# Fitting an antibody to an acidic loop of a DUF551 protein

An aspartate in a short loop between two strands marked this site on the DUF551 domain-containing protein from Pasteurellaceae. It had acidic neighbours on both sides and a hydrophobic patch nearby. The binder was an antibody Fv.

Target: MSKENNGWVSVEDRLPAIETDVLGLCNVLGKELILIVSLELADDECYFVAINHNGPDYENAIDVTHWRPLPEPPKED

Starting design: VH: EVQLVQSGAEVKKPGESLRISCKGSGYSFLKSAISWVRQMPGKGLEWMGRIWPYWGETNYSPSFQGHVTLSADKSISTAYLQWSSLKASDTAIYYCARKQERRVPGFGSWGQGTLVTVSS VL: DIQMTQSPSSLSASVGDRVTITCRASQSVSDDVNWYQQKPGKAPKLLIYAADNLVSGVPSRFSGRLSGTDFTLTISSLQPEDFATYYCQQRYNLPYTFGQGTKVEIK

Structure prediction before any mutation:
Amino acid sequence: MSKENNGWVSVEDRLPAIETDVLGLCNVLGKELILIVSLELADDECYFVAINHNGPDYENAIDVTHWRPLPEPPKED
Amino acid sequence: EVQLVQSGAEVKKPGESLRISCKGSGYSFLKSAISWVRQMPGKGLEWMGRIWPYWGETNYSPSFQGHVTLSADKSISTAYLQWSSLKASDTAIYYCARKQERRVPGFGSWGQGTLVTVSS
Amino acid sequence: DIQMTQSPSSLSASVGDRVTITCRASQSVSDDVNWYQQKPGKAPKLLIYAADNLVSGVPSRFSGRLSGTDFTLTISSLQPEDFATYYCQQRYNLPYTFGQGTKVEIK
């Protein structure tokens, strides 16, 4: 990952593994949001969907410009 | 514009191996699936399978599962259709095809076709 | 596998005729049916996607319609350049499947 982007990877440079939850920098209704997204393969394309969607559907696709891996959950002990 | 350029015609004997290619242009080639379609002489179109070149993920038509292998070399934007052992019944024209635009389903882009002739 | 049964297998018509080609899916495929034109020695060309959407640049004499599992391609006024074989295709489920084709010959 490029450290110049705080660990963010441009979708133009590299894509995440399919069906893997990541943080996505999204453009939703003209606003930048960070959502948990997954890259899905469907309809002969790839597209990002937010978590809790009921399967891949390009009508539910989200514009994602950058992604990064999810942080590990906090450890107890 | 998406362009798909296929390798040239092949004449082979039964039992020989063969790999034919489909070279695409543009960034979207790697992230969209490429399908392969067979057309036997005088017959209709048959979908063989698809591959997403970026991840190497594939789906095969049951009729072709185990008979052909789809692969890709993303460094040169090329998809491949391969047989380990050709049969005379593999004589056909083979097309690669994909969507031309993300929001237009269907195969809007096609290679020119590769004629494969398998005869003893 | 979803079968796409296309009819007729061939037809002959005169320039100016209205031509209708039918494709029946063996089960529901929603509107996920495409129509292609193929001329001899050429790759297929997409005409209509999602049952009734005309591809940009395709003449308006081509149209699509669906009713349940029956899909039709209509050429409202046949032209000499419409001499070709036409295929329907479903993309609702894998494997994608094509109809058997309809050869249109102009008298």

Nothing was measured in the lab: the structures and outcomes were all computed. Numbering is sequential along each chain, and binder residues are labelled heavy or light.

In the starting model that aspartate, target Asp44, formed salt bridges with heavy Arg50 and light Arg91, and hydrogen bonds with light Tyr96 and the heavy Ala33 backbone. The aromatic residues of CDR-H2 lay across the patch, which included target Leu15, Ile18, Leu41 and Cys46.

## 1. Heavy Ser28Thr

Predicted binding strength for heavy Ser28Thr was lower than for the starting design, which remained the running best. This CDR-H1 serine had no stable target contact, and the variant could not be placed reliably, so the contacts offered no explanation.

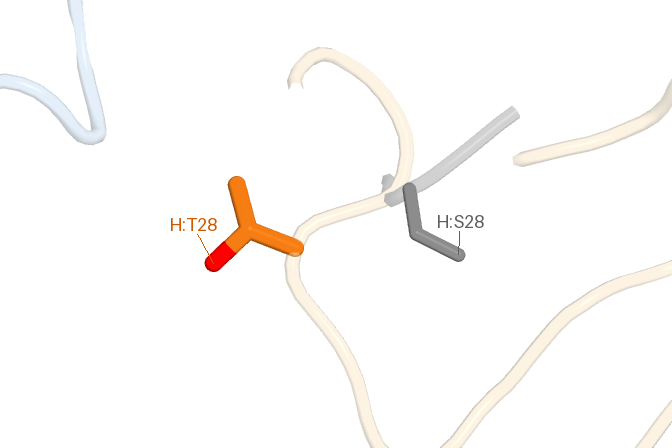
Heavy Ser28Thr, with the old side chain gray and the new one orange; target residues, blue in close-ups, were too distant to draw. Throughout, dashed lines are the polar contacts of just the one model drawn; the text goes by what most predictions agree on, which may be fewer bonds.

## 2. Heavy Lys31Met/Trp52Phe/Tyr54Asp

Incorporating heavy Lys31Met/Trp52Phe/Tyr54Asp boosted predicted affinity and gave a new running best. Heavy Lys31 had touched target Leu15 and Cys46; methionine also reached Leu39 and Phe48 and paired its backbone with that of Cys46. Heavy Phe52 stayed against target Leu41 and Asp44, without tryptophan's hydrogen bond to the Glu45 backbone. Heavy Asp54 kept tyrosine's bond to the target Leu15 backbone and added contact with Arg14.

Nearby, heavy Leu30 settled onto target Glu12, Asp13 and Leu15, while heavy Trp55 surrendered part of the patch. Methionine plausibly suited this greasy surface better than lysine, but no mutation could be credited individually.

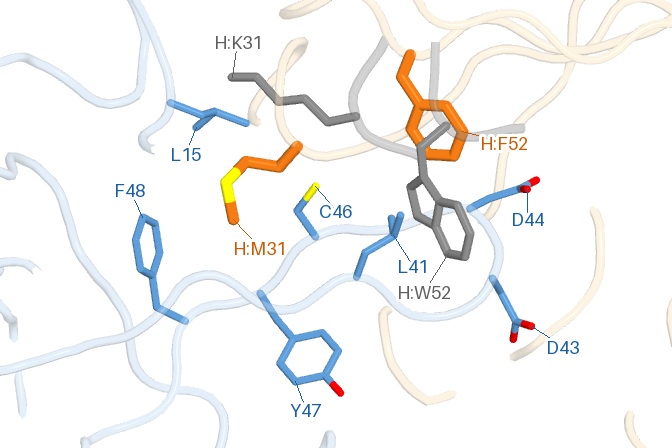
Heavy Lys31Met/Trp52Phe with target Leu15, Leu41, Asp44, Cys46 and Phe48.

## 3. Heavy Arg50Gly/Lys99Thr and light Arg91Ile

Heavy Arg50Gly/Lys99Thr with light Arg91Ile made for a far worse predicted binder and was discarded. In the running best, heavy Arg50, heavy Lys99 and light Arg91 formed salt bridges to target Asp44, Glu45 and Asp43, respectively. No dependable pose emerged without them, probably because the acidic loop had lost so much countercharge.

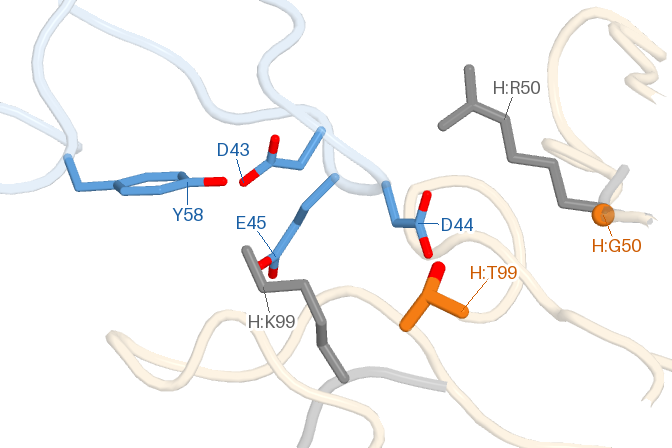
Heavy Arg50Gly/Lys99Thr laid onto the earlier pose, with target Asp43, Asp44, Glu45 and Tyr58.

## 4. Heavy Ser28Thr and light Arg91Ala

For modelled binding, heavy Ser28Thr with light Arg91Ala was beneficial, and both were carried forward. Threonine reached target Val11, which serine had not. The alanine in CDR-L3 gave up arginine's salt bridge to target Asp43, while heavy Lys99 gained one to target Asp44 and heavy Met31 picked up target Tyr47.

Removing the arginine may have eased crowding among positive charges. Threonine alone had hurt in design 1, but in another background, so its share here stayed uncertain.

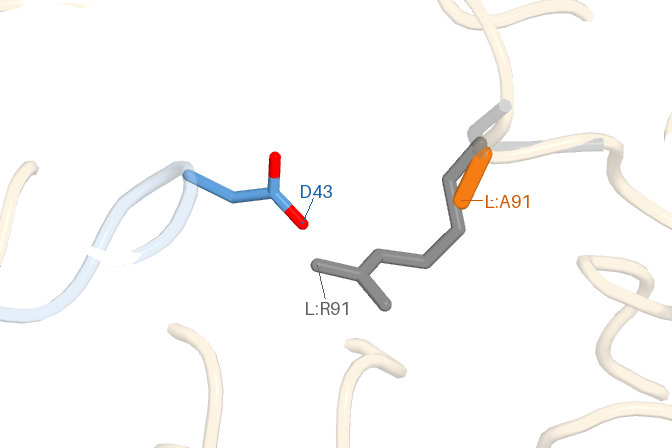
Light Arg91Ala with target Asp43.

## 5. Heavy Ala33Asn/Arg50His

Computed binding strength for heavy Ala33Asn/Arg50His was far lower than for the running best. Heavy Ala33 had sat against target Asp44, backbone bonded to backbone, while heavy Arg50 supplied a salt bridge. The variant had no trustworthy pose, but asparagine may have crowded the aspartate, and a shorter, mostly neutral histidine would replace arginine poorly.

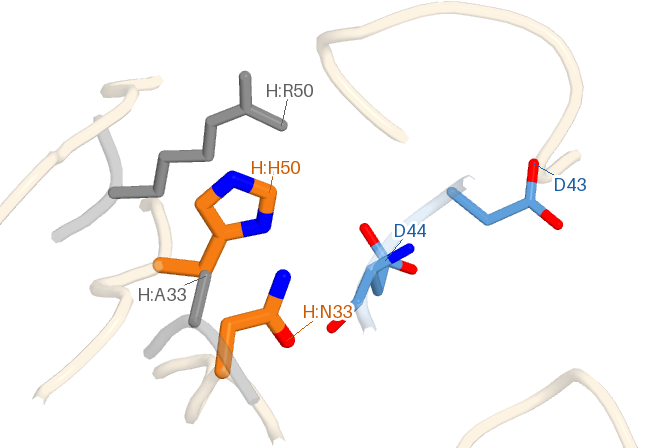
Heavy Ala33Asn/Arg50His with target Asp43 and Asp44.

## 6. Heavy Thr28Ser/Met31Lys/Asp54Tyr

Restoring starting residues through heavy Thr28Ser/Met31Lys/Asp54Tyr sharply reduced predicted affinity. Serine let go of target Val11, lysine held target Cys46 but lost Leu15, Tyr47 and Phe48, and tyrosine lost target Arg14. Heavy Leu30 also withdrew from target Glu12 through Arg14. Heavy Trp55 regained some old contacts, apparently too little to compensate.

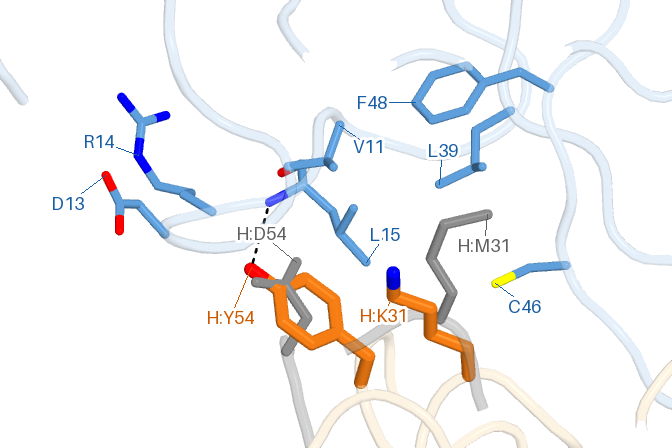
Heavy Met31Lys/Asp54Tyr with target Arg14, Leu15, Cys46 and Phe48.

## 7. Heavy Phe52Asp

Heavy Phe52Asp made for a much poorer binder in the prediction. The ring had rested on target Leu41 and Asp44, and the variant could not be positioned with confidence. Aspartate likely both removed hydrophobic packing and brought a repelling charge up to the acidic loop.

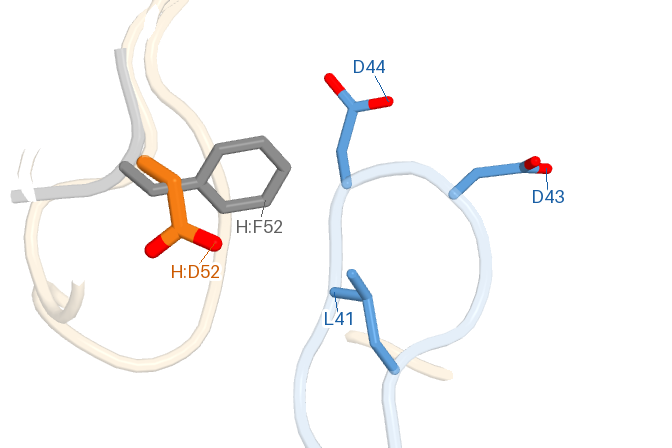
Heavy Phe52Asp laid onto the earlier pose, with target Leu41, Asp43 and Asp44.

## 8. Heavy Glu101Ser

Heavy Glu101Ser was beneficial for predicted binding and joined the running best. Both old and new side chains in CDR-H3 only grazed target Glu45, though neighbouring heavy Arg102 gained contact with target Ala42. Removing a negative charge beside an acidic surface probably relieved repulsion, which needs no close contact to act.

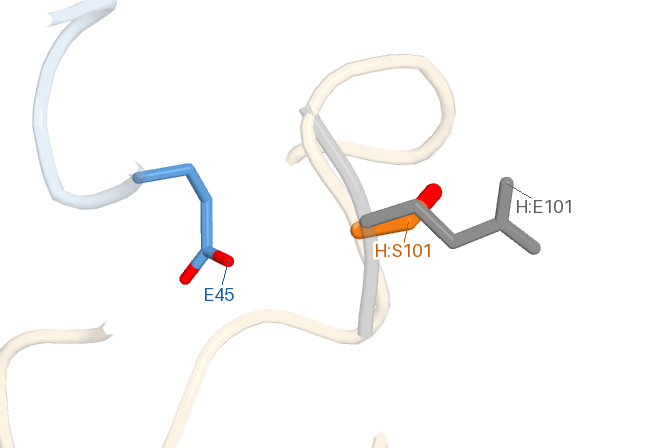
Heavy Glu101Ser with target Glu45.

## 9. Heavy Phe52Leu

Predicted binding strength for heavy Phe52Leu fell far below that of the running best. Leucine still met target Leu41 but no longer Asp44, and heavy Asp54, Lys99 and Arg102 each lost packing. Hydrophobicity alone seemed insufficient here; the ring's reach and flat face probably mattered.

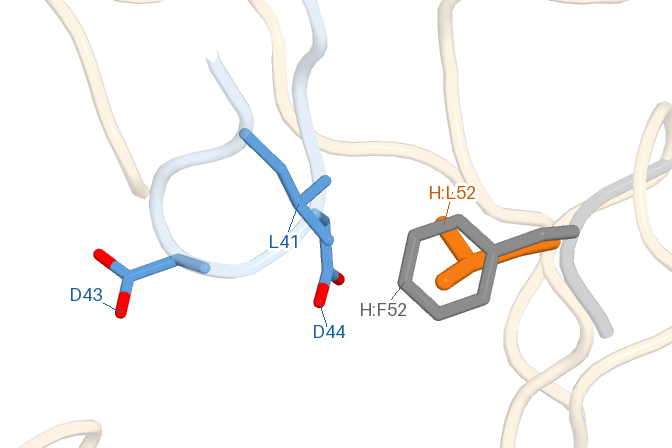
Heavy Phe52Leu with target Leu41, Asp43 and Asp44.

## 10. Heavy Ser32Arg/Phe52Tyr

Incorporating heavy Ser32Arg/Phe52Tyr greatly reduced modelled affinity. The pose shifted: arginine traded serine's hydrogen bond to target Glu45 for a salt bridge to Asp43, and tyrosine left target Leu41 and Asp44 for Tyr58 and Glu59. The bridge from heavy Arg98 to target Glu45 also broke. Either the bulkier arginine or the added ring hydroxyl may have been incompatible with the earlier fit.

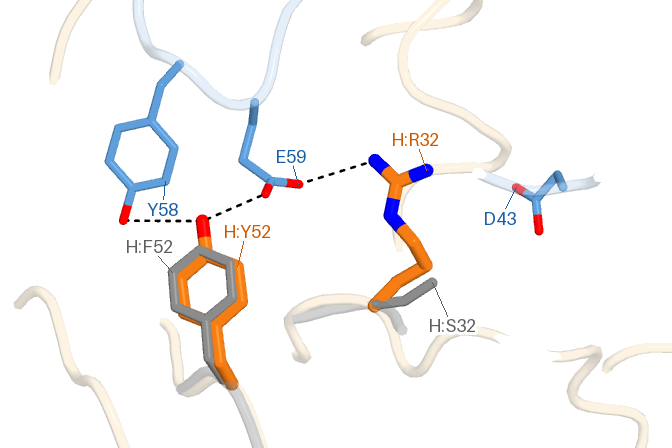
Heavy Ser32Arg/Phe52Tyr, with the old binder laid onto the new pose, and target Asp43, Tyr58 and Glu59.

## 11. Heavy Ser32Asn/Arg50Met

Heavy Ser32Asn/Arg50Met made for a far weaker predicted binder. The serine had hydrogen-bonded to target Glu45 and the arginine had paired with target Asp44. No convincing pose was found for the variant. Methionine offered length without charge, making the lost salt bridge a likely cause, although asparagine may have contributed.

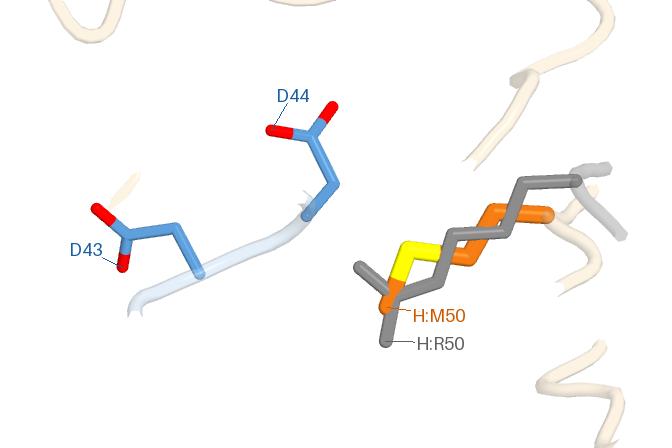
Heavy Arg50Met with target Asp43 and Asp44.

## 12. Heavy Ser35Gly and light Tyr96Gly

For computed binding, heavy Ser35Gly with light Tyr96Gly was very harmful. Light Tyr96 had pressed against target Asp44 and hydrogen-bonded to it, whereas heavy Ser35 only brushed it. Neither glycine kept a lasting contact. Losing the tyrosine presumably opened a wall of the pocket around the aspartate, and the glycines may also have loosened the backbone.

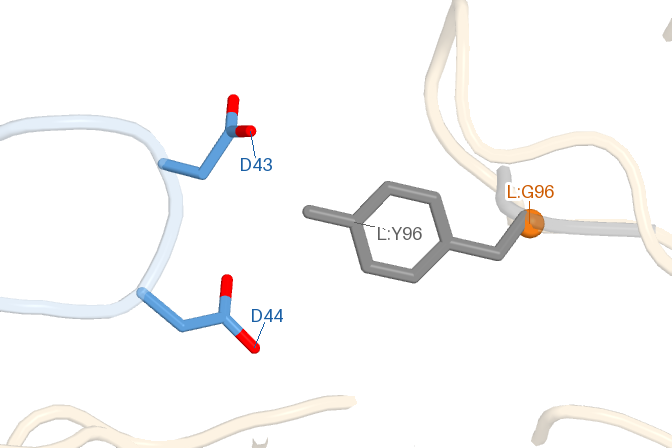
Light Tyr96Gly with target Asp43 and Asp44.

## 13. Heavy Thr28Ser/Met31Arg/Asp54Glu

Expected binding strength for heavy Thr28Ser/Met31Arg/Asp54Glu was much lower than for the running best. Serine lost target Val11. Arginine kept most of methionine's contacts, dropping target Tyr47 and bonding to the Val64 backbone, while glutamate reproduced aspartate's contacts. These modest changes hardly explained so large a fall, though placing a charge on the hydrophobic patch may have been costly.

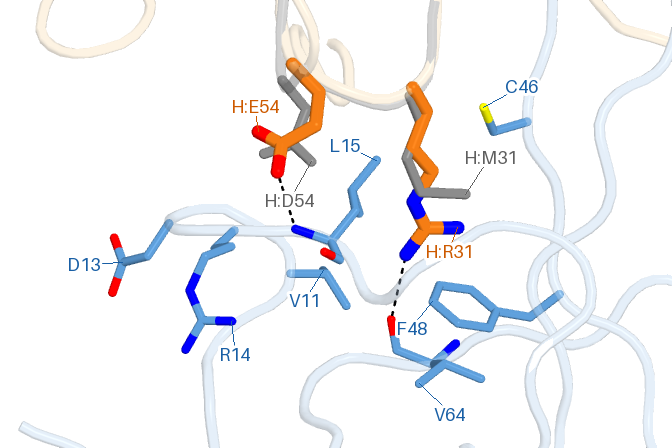
Heavy Met31Arg/Asp54Glu with target Arg14, Leu15, Cys46, Phe48 and Val64.

## 14. Heavy Ala33Ser/Ser35Gly

Introducing heavy Ala33Ser/Ser35Gly cut predicted affinity steeply. Both original residues had lain by target Asp44. The antibody now adopted a different pose, with heavy Ser33 hydrogen-bonded to target Glu59 and the glycine making no stable contact. The snug fit around the aspartate seemed sensitive to even small changes.

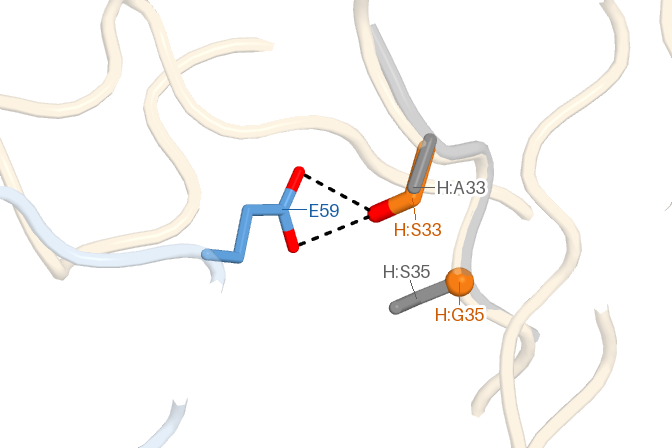
Heavy Ala33Ser/Ser35Gly, with the old binder laid onto the new pose, and target Glu59.

## 15. Heavy Leu30Tyr

Heavy Leu30Tyr made for a far worse binder in the model. Leucine had lain along the target loop from Glu12 to Leu15. Tyrosine bonded to the backbones of target Val11 and Glu12 but abandoned Asp13 and Arg14, and heavy Thr28, Asp54 and Lys99 lost packing too. The larger ring apparently disturbed more than its hydrogen bonds repaid.

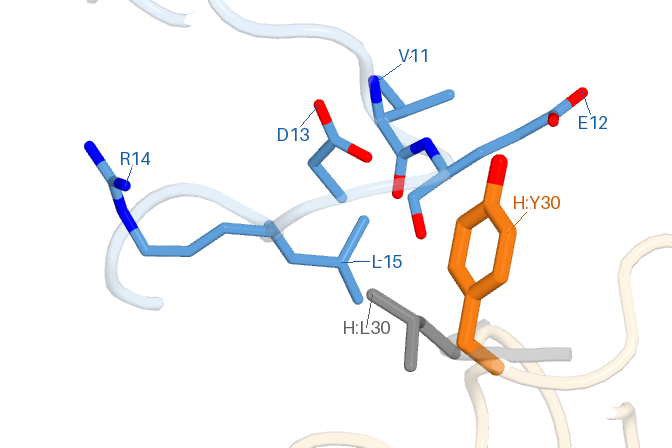
Heavy Leu30Tyr with target Val11 through Leu15.

## 16. Heavy Ser32Asn/Arg102Ser

Heavy Ser32Asn/Arg102Ser was strongly harmful to predicted binding. Asparagine lost the hydrogen bond to target Glu45. Heavy Ser102 bonded to that glutamate instead, but gave up arginine's packing against target Ala42 and Tyr47, and the heavy Arg98 salt bridge disappeared. The new bonding was probably a poor exchange, though either mutation could have driven the loss.

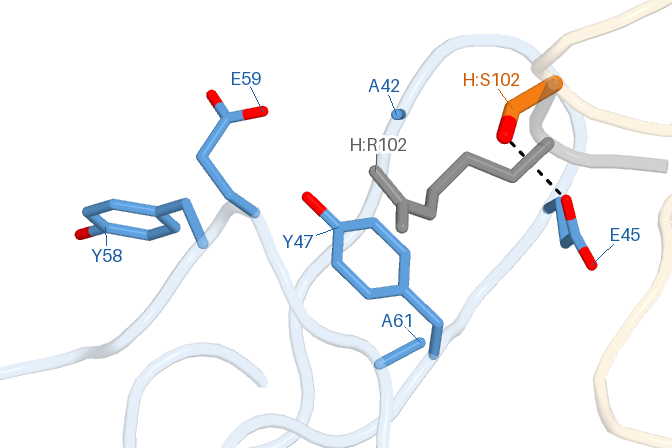
Heavy Arg102Ser with target Ala42, Glu45 and Tyr47.

## 17. Heavy Thr28Ser/Ser32Ala

Modelled binding strength for heavy Thr28Ser/Ser32Ala was lower than for the running best. The contact with target Val11 went with threonine's methyl, and the hydrogen bond to target Glu45 with serine's hydroxyl. The heavy Arg102 backbone picked up a bond to that glutamate, perhaps cushioning the loss.

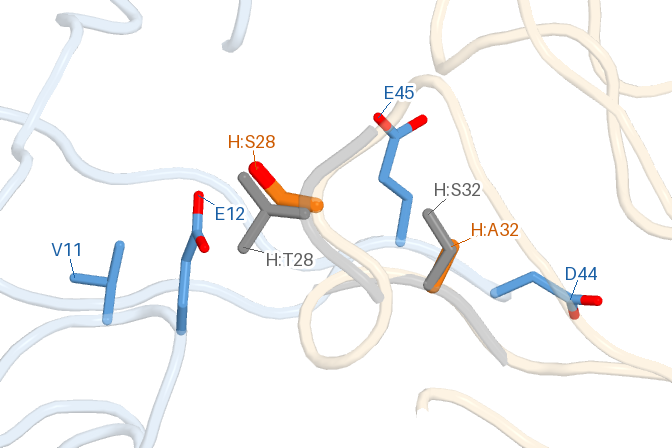
Heavy Thr28Ser/Ser32Ala with target Val11, Glu12, Asp44 and Glu45.

## 18. Heavy Met31Leu

Incorporating heavy Met31Leu left predicted affinity about the same, and methionine stayed. Leucine preserved the packing against target Leu15 and Cys46 and the backbone bond to Cys46. It missed target Tyr47 and Phe48, which suggested that those aromatic contacts were dispensable.

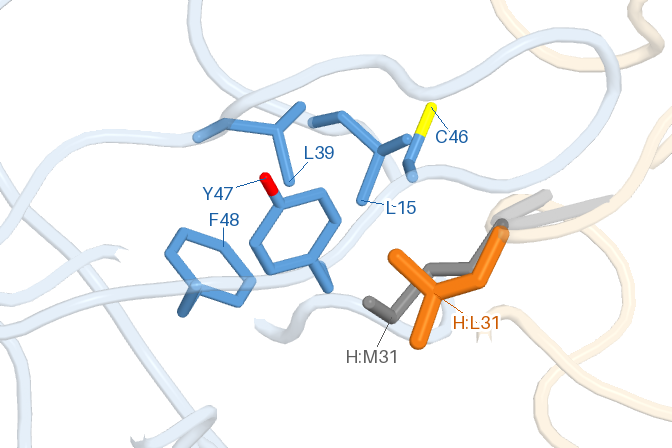
Heavy Met31Leu with target Leu15, Cys46, Tyr47 and Phe48.

## What this target wants from a binder

The overall best was design 8, predicted to bind far better than the start, with a confidently modelled interface. It carried heavy Ser28Thr/Lys31Met/Trp52Phe/Tyr54Asp/Glu101Ser and light Arg91Ala.

Final design: VH: EVQLVQSGAEVKKPGESLRISCKGSGYTFLMSAISWVRQMPGKGLEWMGRIFPDWGETNYSPSFQGHVTLSADKSISTAYLQWSSLKASDTAIYYCARKQSRRVPGFGSWGQGTLVTVSS VL: DIQMTQSPSSLSASVGDRVTITCRASQSVSDDVNWYQQKPGKAPKLLIYAADNLVSGVPSRFSGRLSGTDFTLTISSLQPEDFATYYCQQAYNLPYTFGQGTKVEIK

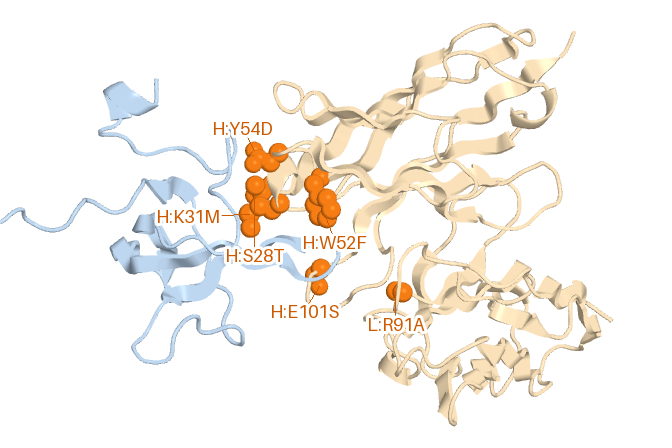
The final complex, with the target pale blue, the binder pale orange and side chains changed from the start as orange spheres.

The predictions favored a close pocket around target Asp44: positive charge from heavy Arg50 and Lys99, a small alanine at heavy 33, and the ring and hydroxyl of light Tyr96. Target Glu45 was best served by heavy Ser32 and Arg98, with neutral serine preferred to glutamate at heavy 101. Not every salt bridge was needed, since the best design did without light Arg91.

Beside the acidic loop, they favored phenylalanine at heavy 52 spanning target Leu41 and Asp44, methionine or leucine at heavy 31 against target Leu15 and Cys46, and leucine at heavy 30. Heavy Thr28, Asp54 and Arg102 completed the rim, although support for them, as for the pocket, came from combined mutations.

The predictions argued against stripping the pocket of its arginine or tyrosine, bringing acids near the acidic loop, enlarging heavy 30, 32 or 33, putting positive charge at heavy 31, or replacing heavy Phe52. Throughout, they favored preserving the fit over gaining hydrogen bonds at its expense.